An antibody Fv against DnaJ homolog subfamily C member 12

The starting design was an antibody Fv that sat on a largely helical face of DnaJ homolog subfamily C member 12, with its heavy-chain loops making most of the contact. All structures and binding outcomes here were predicted by computer rather than measured.

Target: MDAILNYRSEETEDYYTLLGCDELSSVEQILTEFKLRALECHPDKHPENSKAVETFQKLQKAKDILTNEESRARYDHWRRSQVSMPFQQWEALSDSVKMVGFSLG

Starting design: VH: QVQLVQSGAEVKKPGASVKVSCKASGYDLTVFDHEWVRQAPRQGLEWMGEISGSISYTRLNQKFKDRVTMTRDTSTSTVYMELSSLRSEDTAVYYCARNDPVRSMGYWGQGTLVTVSS VL: DIVMTQTPLSLSVTPGQPASISCRSSQSLPDSNGAADFYWYLHKPGQPPQLLIYEFRSRLSGVPDRFSGSGSGTDFTLKISRVEAEDVGVYYCMQESPTSSTFGGGTKVEIK

Modelled complex:
């Protein structure tokens, strides 16, 4: 049961771990770490390596979420809640519930 | 082959809006951020803003933040820039570019001339 | 916002002679990890701008080795060791920061 409830803690989906950062990292530090990692897996350097392209996309998503104040706050909330759902799915459900007048805590 | 193709030239009156399109091909639009840059006659290049490829967040030049909207449509692989409340000083060539975290704006559209005149 | 000040405003260069373009930023730009957000662009008449130099010193593929970038902190330089007719145009420095991107005012290079 605990493993299912902690599904969201997988390393491949933690944006802070992916970028080598933490919740105290500044936007400037996040962007710096993002650029260093993006250089290693740049799609133009590895055009037929789908793993490199996938990693680059994950880095871009992590950077976009963590460098925007509103989305970072939502990500940190999800992360602290330890819900067993991936962040993207959780965020989509939260938005849908808000549209019909409910709120998920 | 990476390519950005922009919509055609526009003539507008002051107070109108213009929406410039930039169709991307040869790559997944959602992988890269996209920039908008303009150049007025006899002026330098001016950065207008950026839209993220993954989640459509924007960074906007404060000069334009109240008048510019940047959007995208992943189903048509197209990014858009809309500038409202046009003034004569908005007459310029408007460029889209694909941004890269290391190489910045390495791929540019051909430019779109927007002329604002009464 | 970070202001980028280019000098000179224009250069008139005898073919085959060197040219040097300076760009000064209003704030220090980091370069300690090889990821400095400083660039050189060339804008030729009738073409979109083209990237020449990224990370303040790295040439984009296809850019001739007569172009070299250098600098650190607030002061950056583009050098052309031997100016050719195809190098005519307006050169822009550019920086990217978390909040905005800023071009310099431009330096026109022409052949005398």
């Amino acid at each position: 049961m605990d493993a299912i409830l902690n599904y969201r803690s997988e390393e491949t989906e933690d944006y802070y771990t992916l970028l080598g950062c933490d919740e105290l990292s500044s936007v400037e530090q996040i962007l710096t770490e993002f650029k260093l990692r993006a250089l290693e897996c740049h799609p133009d350097k590895h055009p037929e390596n789908s793993k490199a392209v996938e990693t680059f996309q994950k880095l871009q998503k992590a950077k976009d979420i963590l460098t925007n104040e509103e989305s970072r706050a939502r990500y940190d909330h999800w992360r602290r809640s330890q819900v067993s759902m991936p962040f993207q799915q959780w965020e989509a459900l939260s938005d849908s519930v808000k549209m019909v007048g409910f709120s998920l805590g | 082959q990476v390519q950005l193709v922009q919509s055609g030239a526009e003539v507008k009156k002051p107070g109108a809006s213009v929406k410039v399109s930039c169709k991307a091909s040869g790559y997944d639009l959602t992988v890269f951020d996209h920039e908008w840059v303009r150049q007025a006659p006899r002026q330098g290049l001016e950065w207008m803003g950026e839209i993220s490829g993954s989640i459509s967040y924007t960074r906007l030049n404060q000069k334009f933040k109240d008048r510019v909207t940047m959007t995208r449509d992943t189903s048509t692989s197209t990014v858009y820039m809309e500038l409202s409340s046009l003034r004569s000083e908005d007459t310029a060539v408007y460029y889209c570019a694909r941004n890269d975290p290391v190489r910045s704006m390495g791929y540019w559209g051909q430019g779109t001339l927007v002329t604002v005149s009464s | 916002d970070i202001v980028m000040t280019q000098t000179p405003l224009s250069l008139s260069v005898t073919p085959g002679q060197p040219a040097s373009i300076s760009c000064r930023s209003s704030q220090s730009l980091p370069d300690s990890n090889g990821a400095a957000d400083f660039y050189w662009y060339l804008h030729k008449p009738g073409q979109p701008p083209q990237l020449l130099i990224y990370e303040f010193r790295s040439r984009l593929s296809g850019v001739p080795d007569r172009f070299s970038g250098s600098g650190s902190g607030t002061d950056f330089t583009l050098k052309i060791s031997r100016v050719e007719a195809e190098d005519v145009g307006v050169y822009y420095c550019m920086q990217e920061s978390p909040t905005s991107s800023t071009f310099g005012g431009g330096t026109k290079v022409e052949i005398k």

Numbering runs sequentially along each chain, not by an antibody scheme. Heavy-chain V31, F32 and P101 gathered around target F56, while heavy-chain S52, S54, I55 and Y57 lay along the stretch from target K61 to R74. Salt bridges joined heavy-chain D33 to target K63, heavy-chain R98 to target D44, and light-chain D37 to target K35. Each variant was made from the best design so far, called the parent.

Following heavy-chain S52N and D100Q with light-chain A35Q, predicted binding was greatly reduced. In the parent, heavy-chain S52 and D100 had hydrogen-bonded to target D64 and H42 respectively, while light-chain A35 made no consistent contact. The variant could not be placed reliably, leaving the cause unresolved.

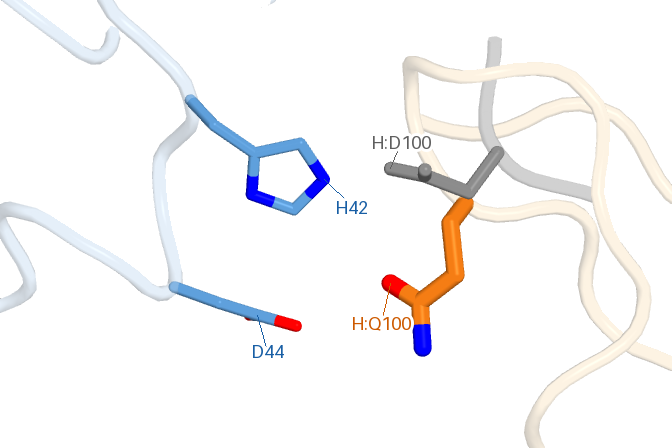
Heavy-chain D100Q, overlaid on the parent's pose near target H42 and D44, with the old side chain gray, the new one orange and target residues blue. These views use one predicted model apiece and draw its polar contacts as dashes; some don't hold up in repeat predictions, and the text doesn't count them.

A quick look at heavy-chain S52R and V102K suggested far weaker predicted binding. Long, positive side chains replaced a serine bonded to target D64 and a valine resting against target L39. Arginine might seem a natural partner for aspartate, but it needs much more room than serine. No dependable pose emerged to show whether crowding was responsible.

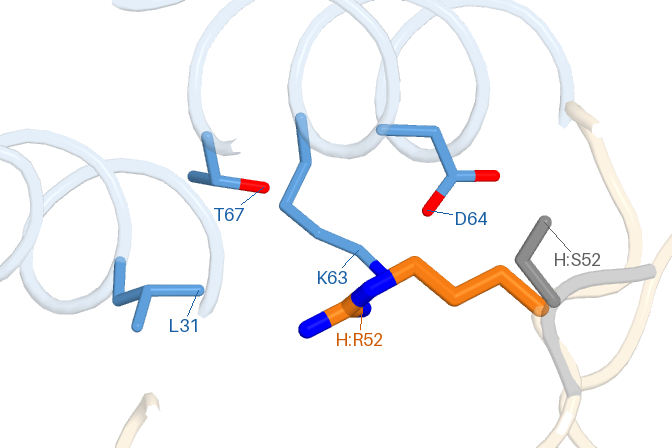
Heavy-chain S52R, overlaid on the parent's pose among target L31, K63, D64 and T67.

When the binder took on heavy-chain T30H and V102Y, the predicted result was a loss of binding. The threonine had only grazed target Q57, whereas the valine had lain against target L39. Tyrosine may have been too large for that spot, though the variant's placement was too uncertain to tell.

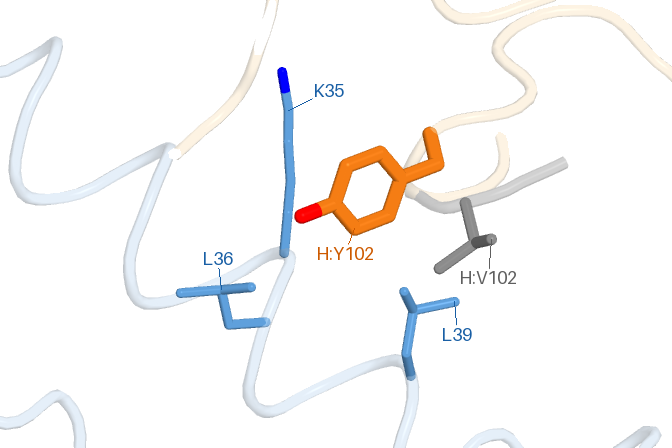
Heavy-chain V102Y beside target K35, L36 and L39.

The computed effect of heavy-chain F32M, S54M and R98N on binding was severely detrimental. They removed an aromatic ring from target H42, P43 and F56, a hydroxyl from target D64, and the positive charge paired with target D44. With no trustworthy pose and several interactions altered together, no single mutation could be blamed.

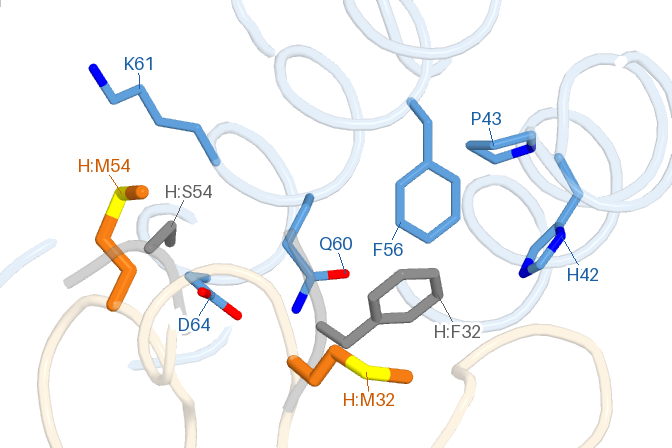
Heavy-chain S54M and F32M with target H42, P43, F56, Q60, K61 and D64.

The variant with heavy-chain D28E and F32Y and light-chain D37R was predicted to bind worse. Heavy-chain D28 had been peripheral, but F32Y added a hydroxyl near target P43 and F56, and light-chain D37R reversed the charge facing target K35. Repulsion from that lysine was plausible, although no reliable pose showed it.

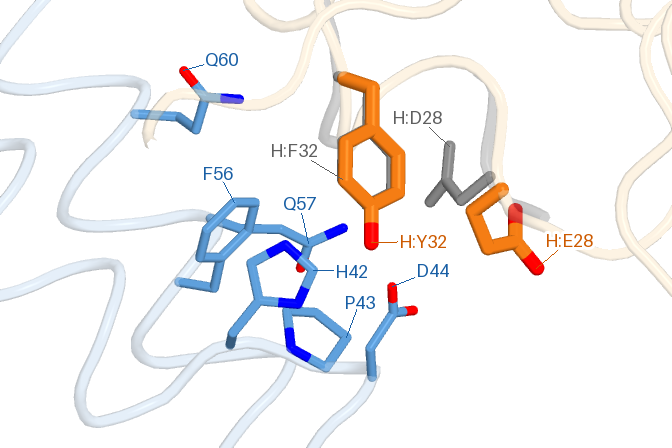
Heavy-chain F32Y and D28E with target H42, P43, D44, F56, Q57 and Q60.

As for heavy-chain I55V, Y57N and P101G, predicted binding improved, and this variant became the parent. Valine kept only target I65 from isoleucine's broader contacts. Asparagine gave up tyrosine's hydrogen bond to target R74, stayed against N68, and bonded to S71 and the backbone of D64. Glycine surrendered proline's packing against target F34, A38 and F56. Meanwhile, heavy-chain D100 gained a backbone hydrogen bond to target Q60, and light-chain P30 met target E28. Smaller residues may have let the loops settle better, but their contributions could not be separated.

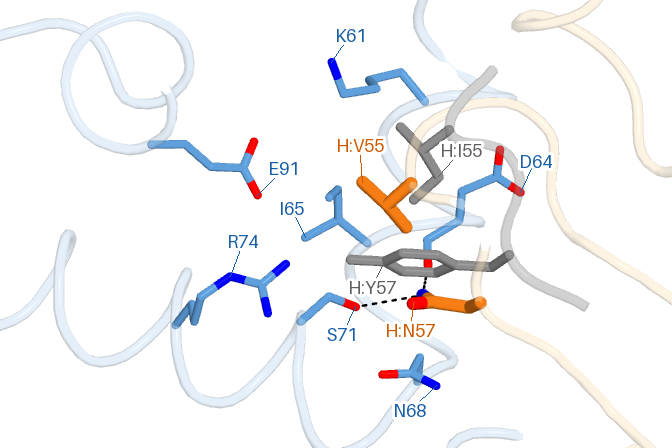
Heavy-chain Y57N and I55V with target K61, D64, I65, N68, S71 and R74.

Following heavy-chain D33Y and N57Y with light-chain E96Y, modelled binding was reduced. Heavy-chain Y33 exchanged the salt bridge to target K63 for hydrogen bonds to K63 and D64. Heavy-chain Y57 lost the asparagine's hydrogen bonds and leaned on target I65, which heavy-chain V55 no longer held. Light-chain Y96, like the glutamate before it, made little contact. The result fitted a preference for asparagine at heavy-chain position 57 without isolating it.

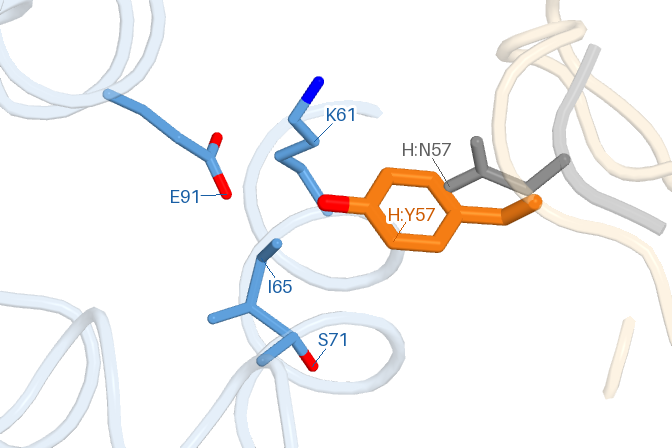
Heavy-chain N57Y near target K61, I65, S71 and E91, with the parent overlaid on the variant's pose.

Heavy-chain G53L with light-chain Y39F and P98H seemed to hurt binding in the prediction. The leucine reached target Q60, but the phenylalanine lost a faint contact with target K35, and the histidine abandoned proline's hold on target E28 and L31. The binder shifted, loosening heavy-chain contacts with target D64, I65 and S71, perhaps to accommodate the added bulk.

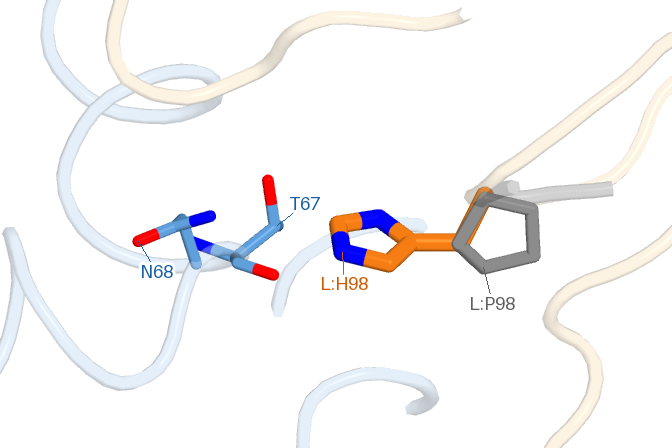
Light-chain P98H near target T67 and N68, with the parent overlaid on the variant's pose.

When the binder took on heavy-chain F32S and S52I, the computed result was a large loss of binding. One mutation removed the ring resting against target F56, and the other put a branched hydrocarbon where serine had met target D64. Both looked chemically ill-suited, but there was no credible pose to check.

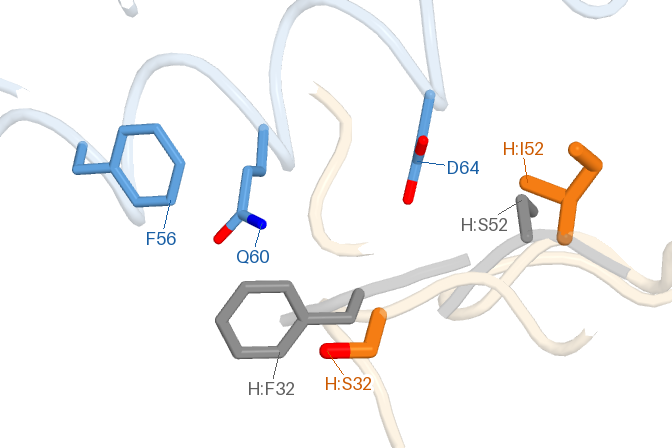
Heavy-chain F32S and S52I with target F56, Q60 and D64.

The predicted effect of heavy-chain D33N on binding was favorable, and it was carried forward. The aspartate had paired with target K63 but also sat close to the negative target D64. Asparagine gave up the salt bridge and hydrogen-bonded to D64, as heavy-chain S52 now did too. Relieving the repulsion apparently outweighed losing the ion pair. Tyrosine had also removed this charge, but with far more bulk and alongside other mutations.

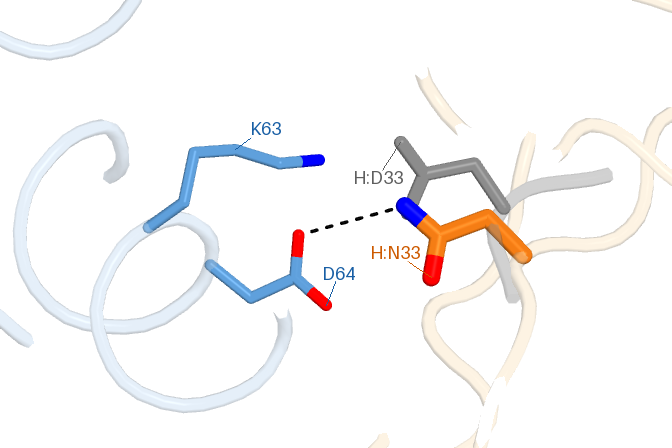
Heavy-chain D33N beside target K63 and D64.

The heavy-chain S56G variant was expected to bind about equally, and the parent was retained. Neither residue made consistent contact with the target. The hydrogen bond from heavy-chain S54 to target D64 disappeared, suggesting that it contributed little.

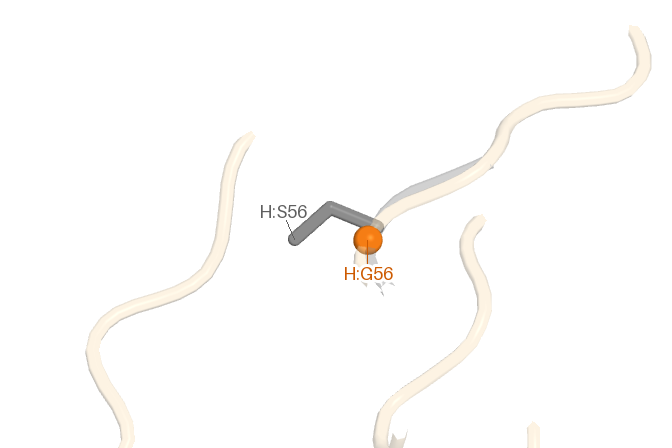
Heavy-chain S56G, with no target residue near enough to draw.

In the case of heavy-chain S54Y, R98Y and G101Y, modelled binding suffered badly. Y54 spread over target K61, D64 and I65, and Y101 reached target F34 and F56, but Y98 lost the salt bridge to target D44. The binder also moved, breaking hydrogen bonds from heavy-chain N33 to target D64 and from heavy-chain N57 to target S71. The extra aromatic packing apparently could not repay those polar losses.

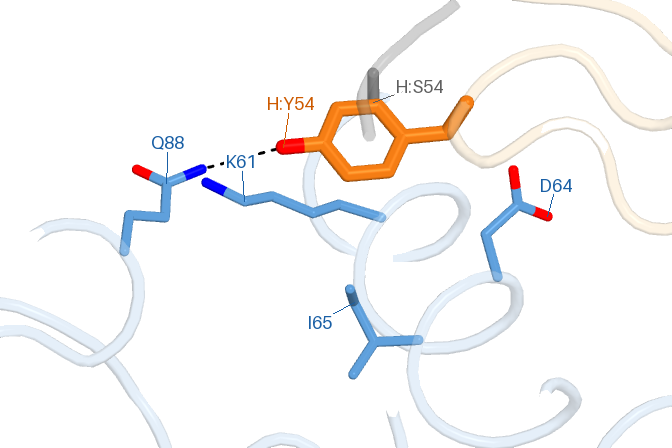
Heavy-chain S54Y with target K61, D64, I65 and Q88.

Following heavy-chain V31I, predicted binding was essentially unaltered, and the mutation was not kept. Isoleucine reproduced valine's contacts with target F56 and Q57 and its backbone hydrogen bond to Q60. Hydrogen bonds from heavy-chain S54 and D100 lapsed without evident net cost.

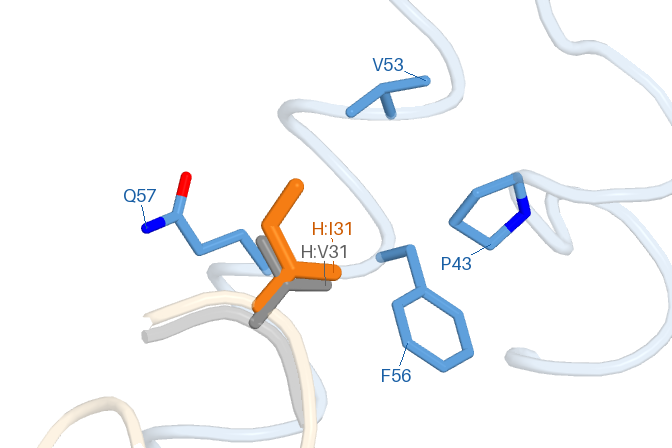
Heavy-chain V31I among target P43, V53, F56 and Q57.

The effect of heavy-chain N99Q with light-chain A36S on computed binding was favorable, and both entered the parent. Glutamine, one methylene longer, hydrogen-bonded to target Q60, which asparagine had hardly reached, while the serine just brushed target K35. Heavy-chain V31, N33 and Y107 gained packing against target V53, Q60 and D44 respectively, although heavy-chain V31, S54 and D100 lost hydrogen bonds. The longer reach was a plausible explanation, but neither mutation was tested alone.

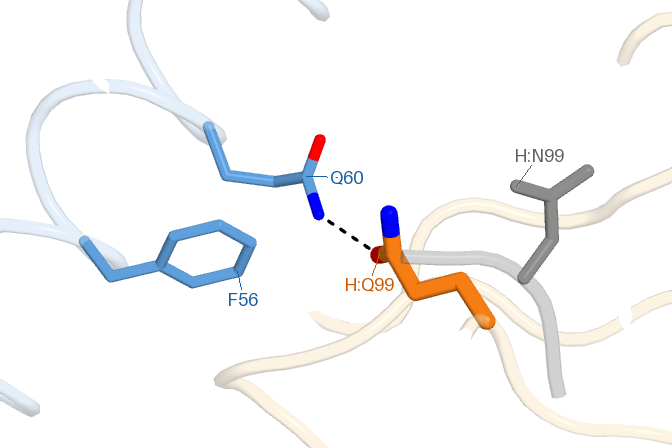
Heavy-chain N99Q beside target F56 and Q60.

The variant with heavy-chain F32L and G101L and light-chain G34P was predicted to bind far worse. Heavy-chain L32 kept target F56 but lost P43, and heavy-chain V102 and Y107 let go of target A38 and D44. A backbone hydrogen bond from heavy-chain L101 to target H42 and new contacts between light-chain P34 and target K35 did not compensate. Losing the ring may have mattered, as may replacing two flexible glycines.

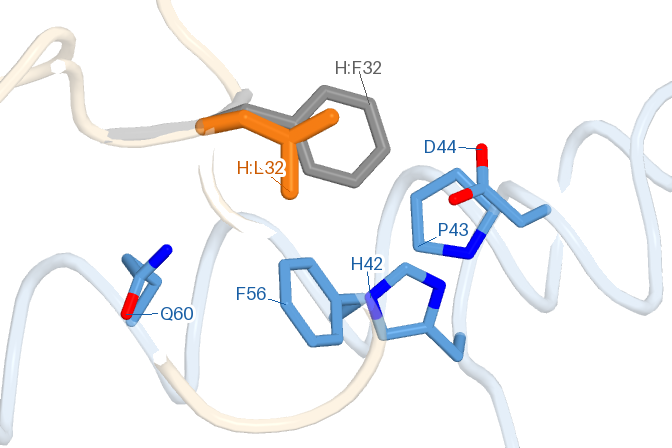
Heavy-chain F32L with target H42, P43, D44, F56 and Q60.

The best design overall therefore carried heavy-chain D33N, I55V, Y57N, N99Q and P101G with light-chain A36S. Its interface was confidently modelled, and its predicted binding was far better than that of the starting design.

Final design: VH: QVQLVQSGAEVKKPGASVKVSCKASGYDLTVFNHEWVRQAPRQGLEWMGEISGSVSNTRLNQKFKDRVTMTRDTSTSTVYMELSSLRSEDTAVYYCARQDGVRSMGYWGQGTLVTVSS VL: DIVMTQTPLSLSVTPGQPASISCRSSQSLPDSNGASDFYWYLHKPGQPPQLLIYEFRSRLSGVPDRFSGSGSGTDFTLKISRVEAEDVGVYYCMQESPTSSTFGGGTKVEIK

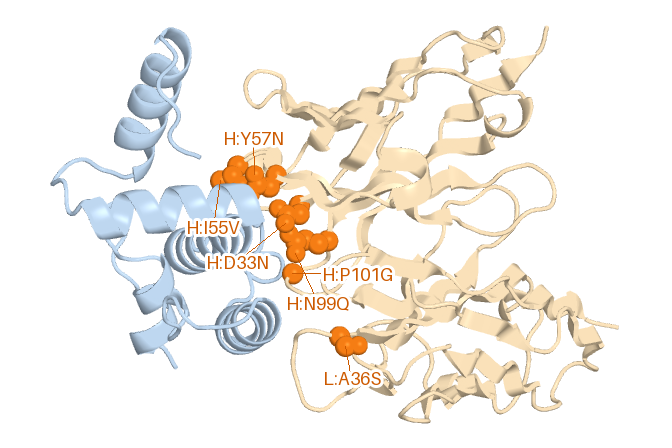
The final complex, with the target pale blue, the binder pale orange and side chains that differ from the start as orange spheres.

Against this target, the predictions favored neutral hydrogen-bonding side chains of modest size facing Q60, D64 and S71, supplied by heavy-chain N33, S52, N57 and Q99. The cleanest evidence was for an amide in place of an acid beside target D64. They also favored hydrophobic cover, with heavy-chain F32 and a valine or isoleucine at position 31 against target F56, heavy-chain V55 against target I65, heavy-chain V102 against target F34, A38 and L39, and light-chain P98 against target L31. Every improved design retained heavy-chain R98 opposite target D44 and light-chain D37 opposite target K35. The predictions disfavored breaking those charge pairs, replacing heavy-chain F32, or adding bulk at heavy-chain positions 52, 57, 101 and 102, though these cautions all came from mutations made in combination.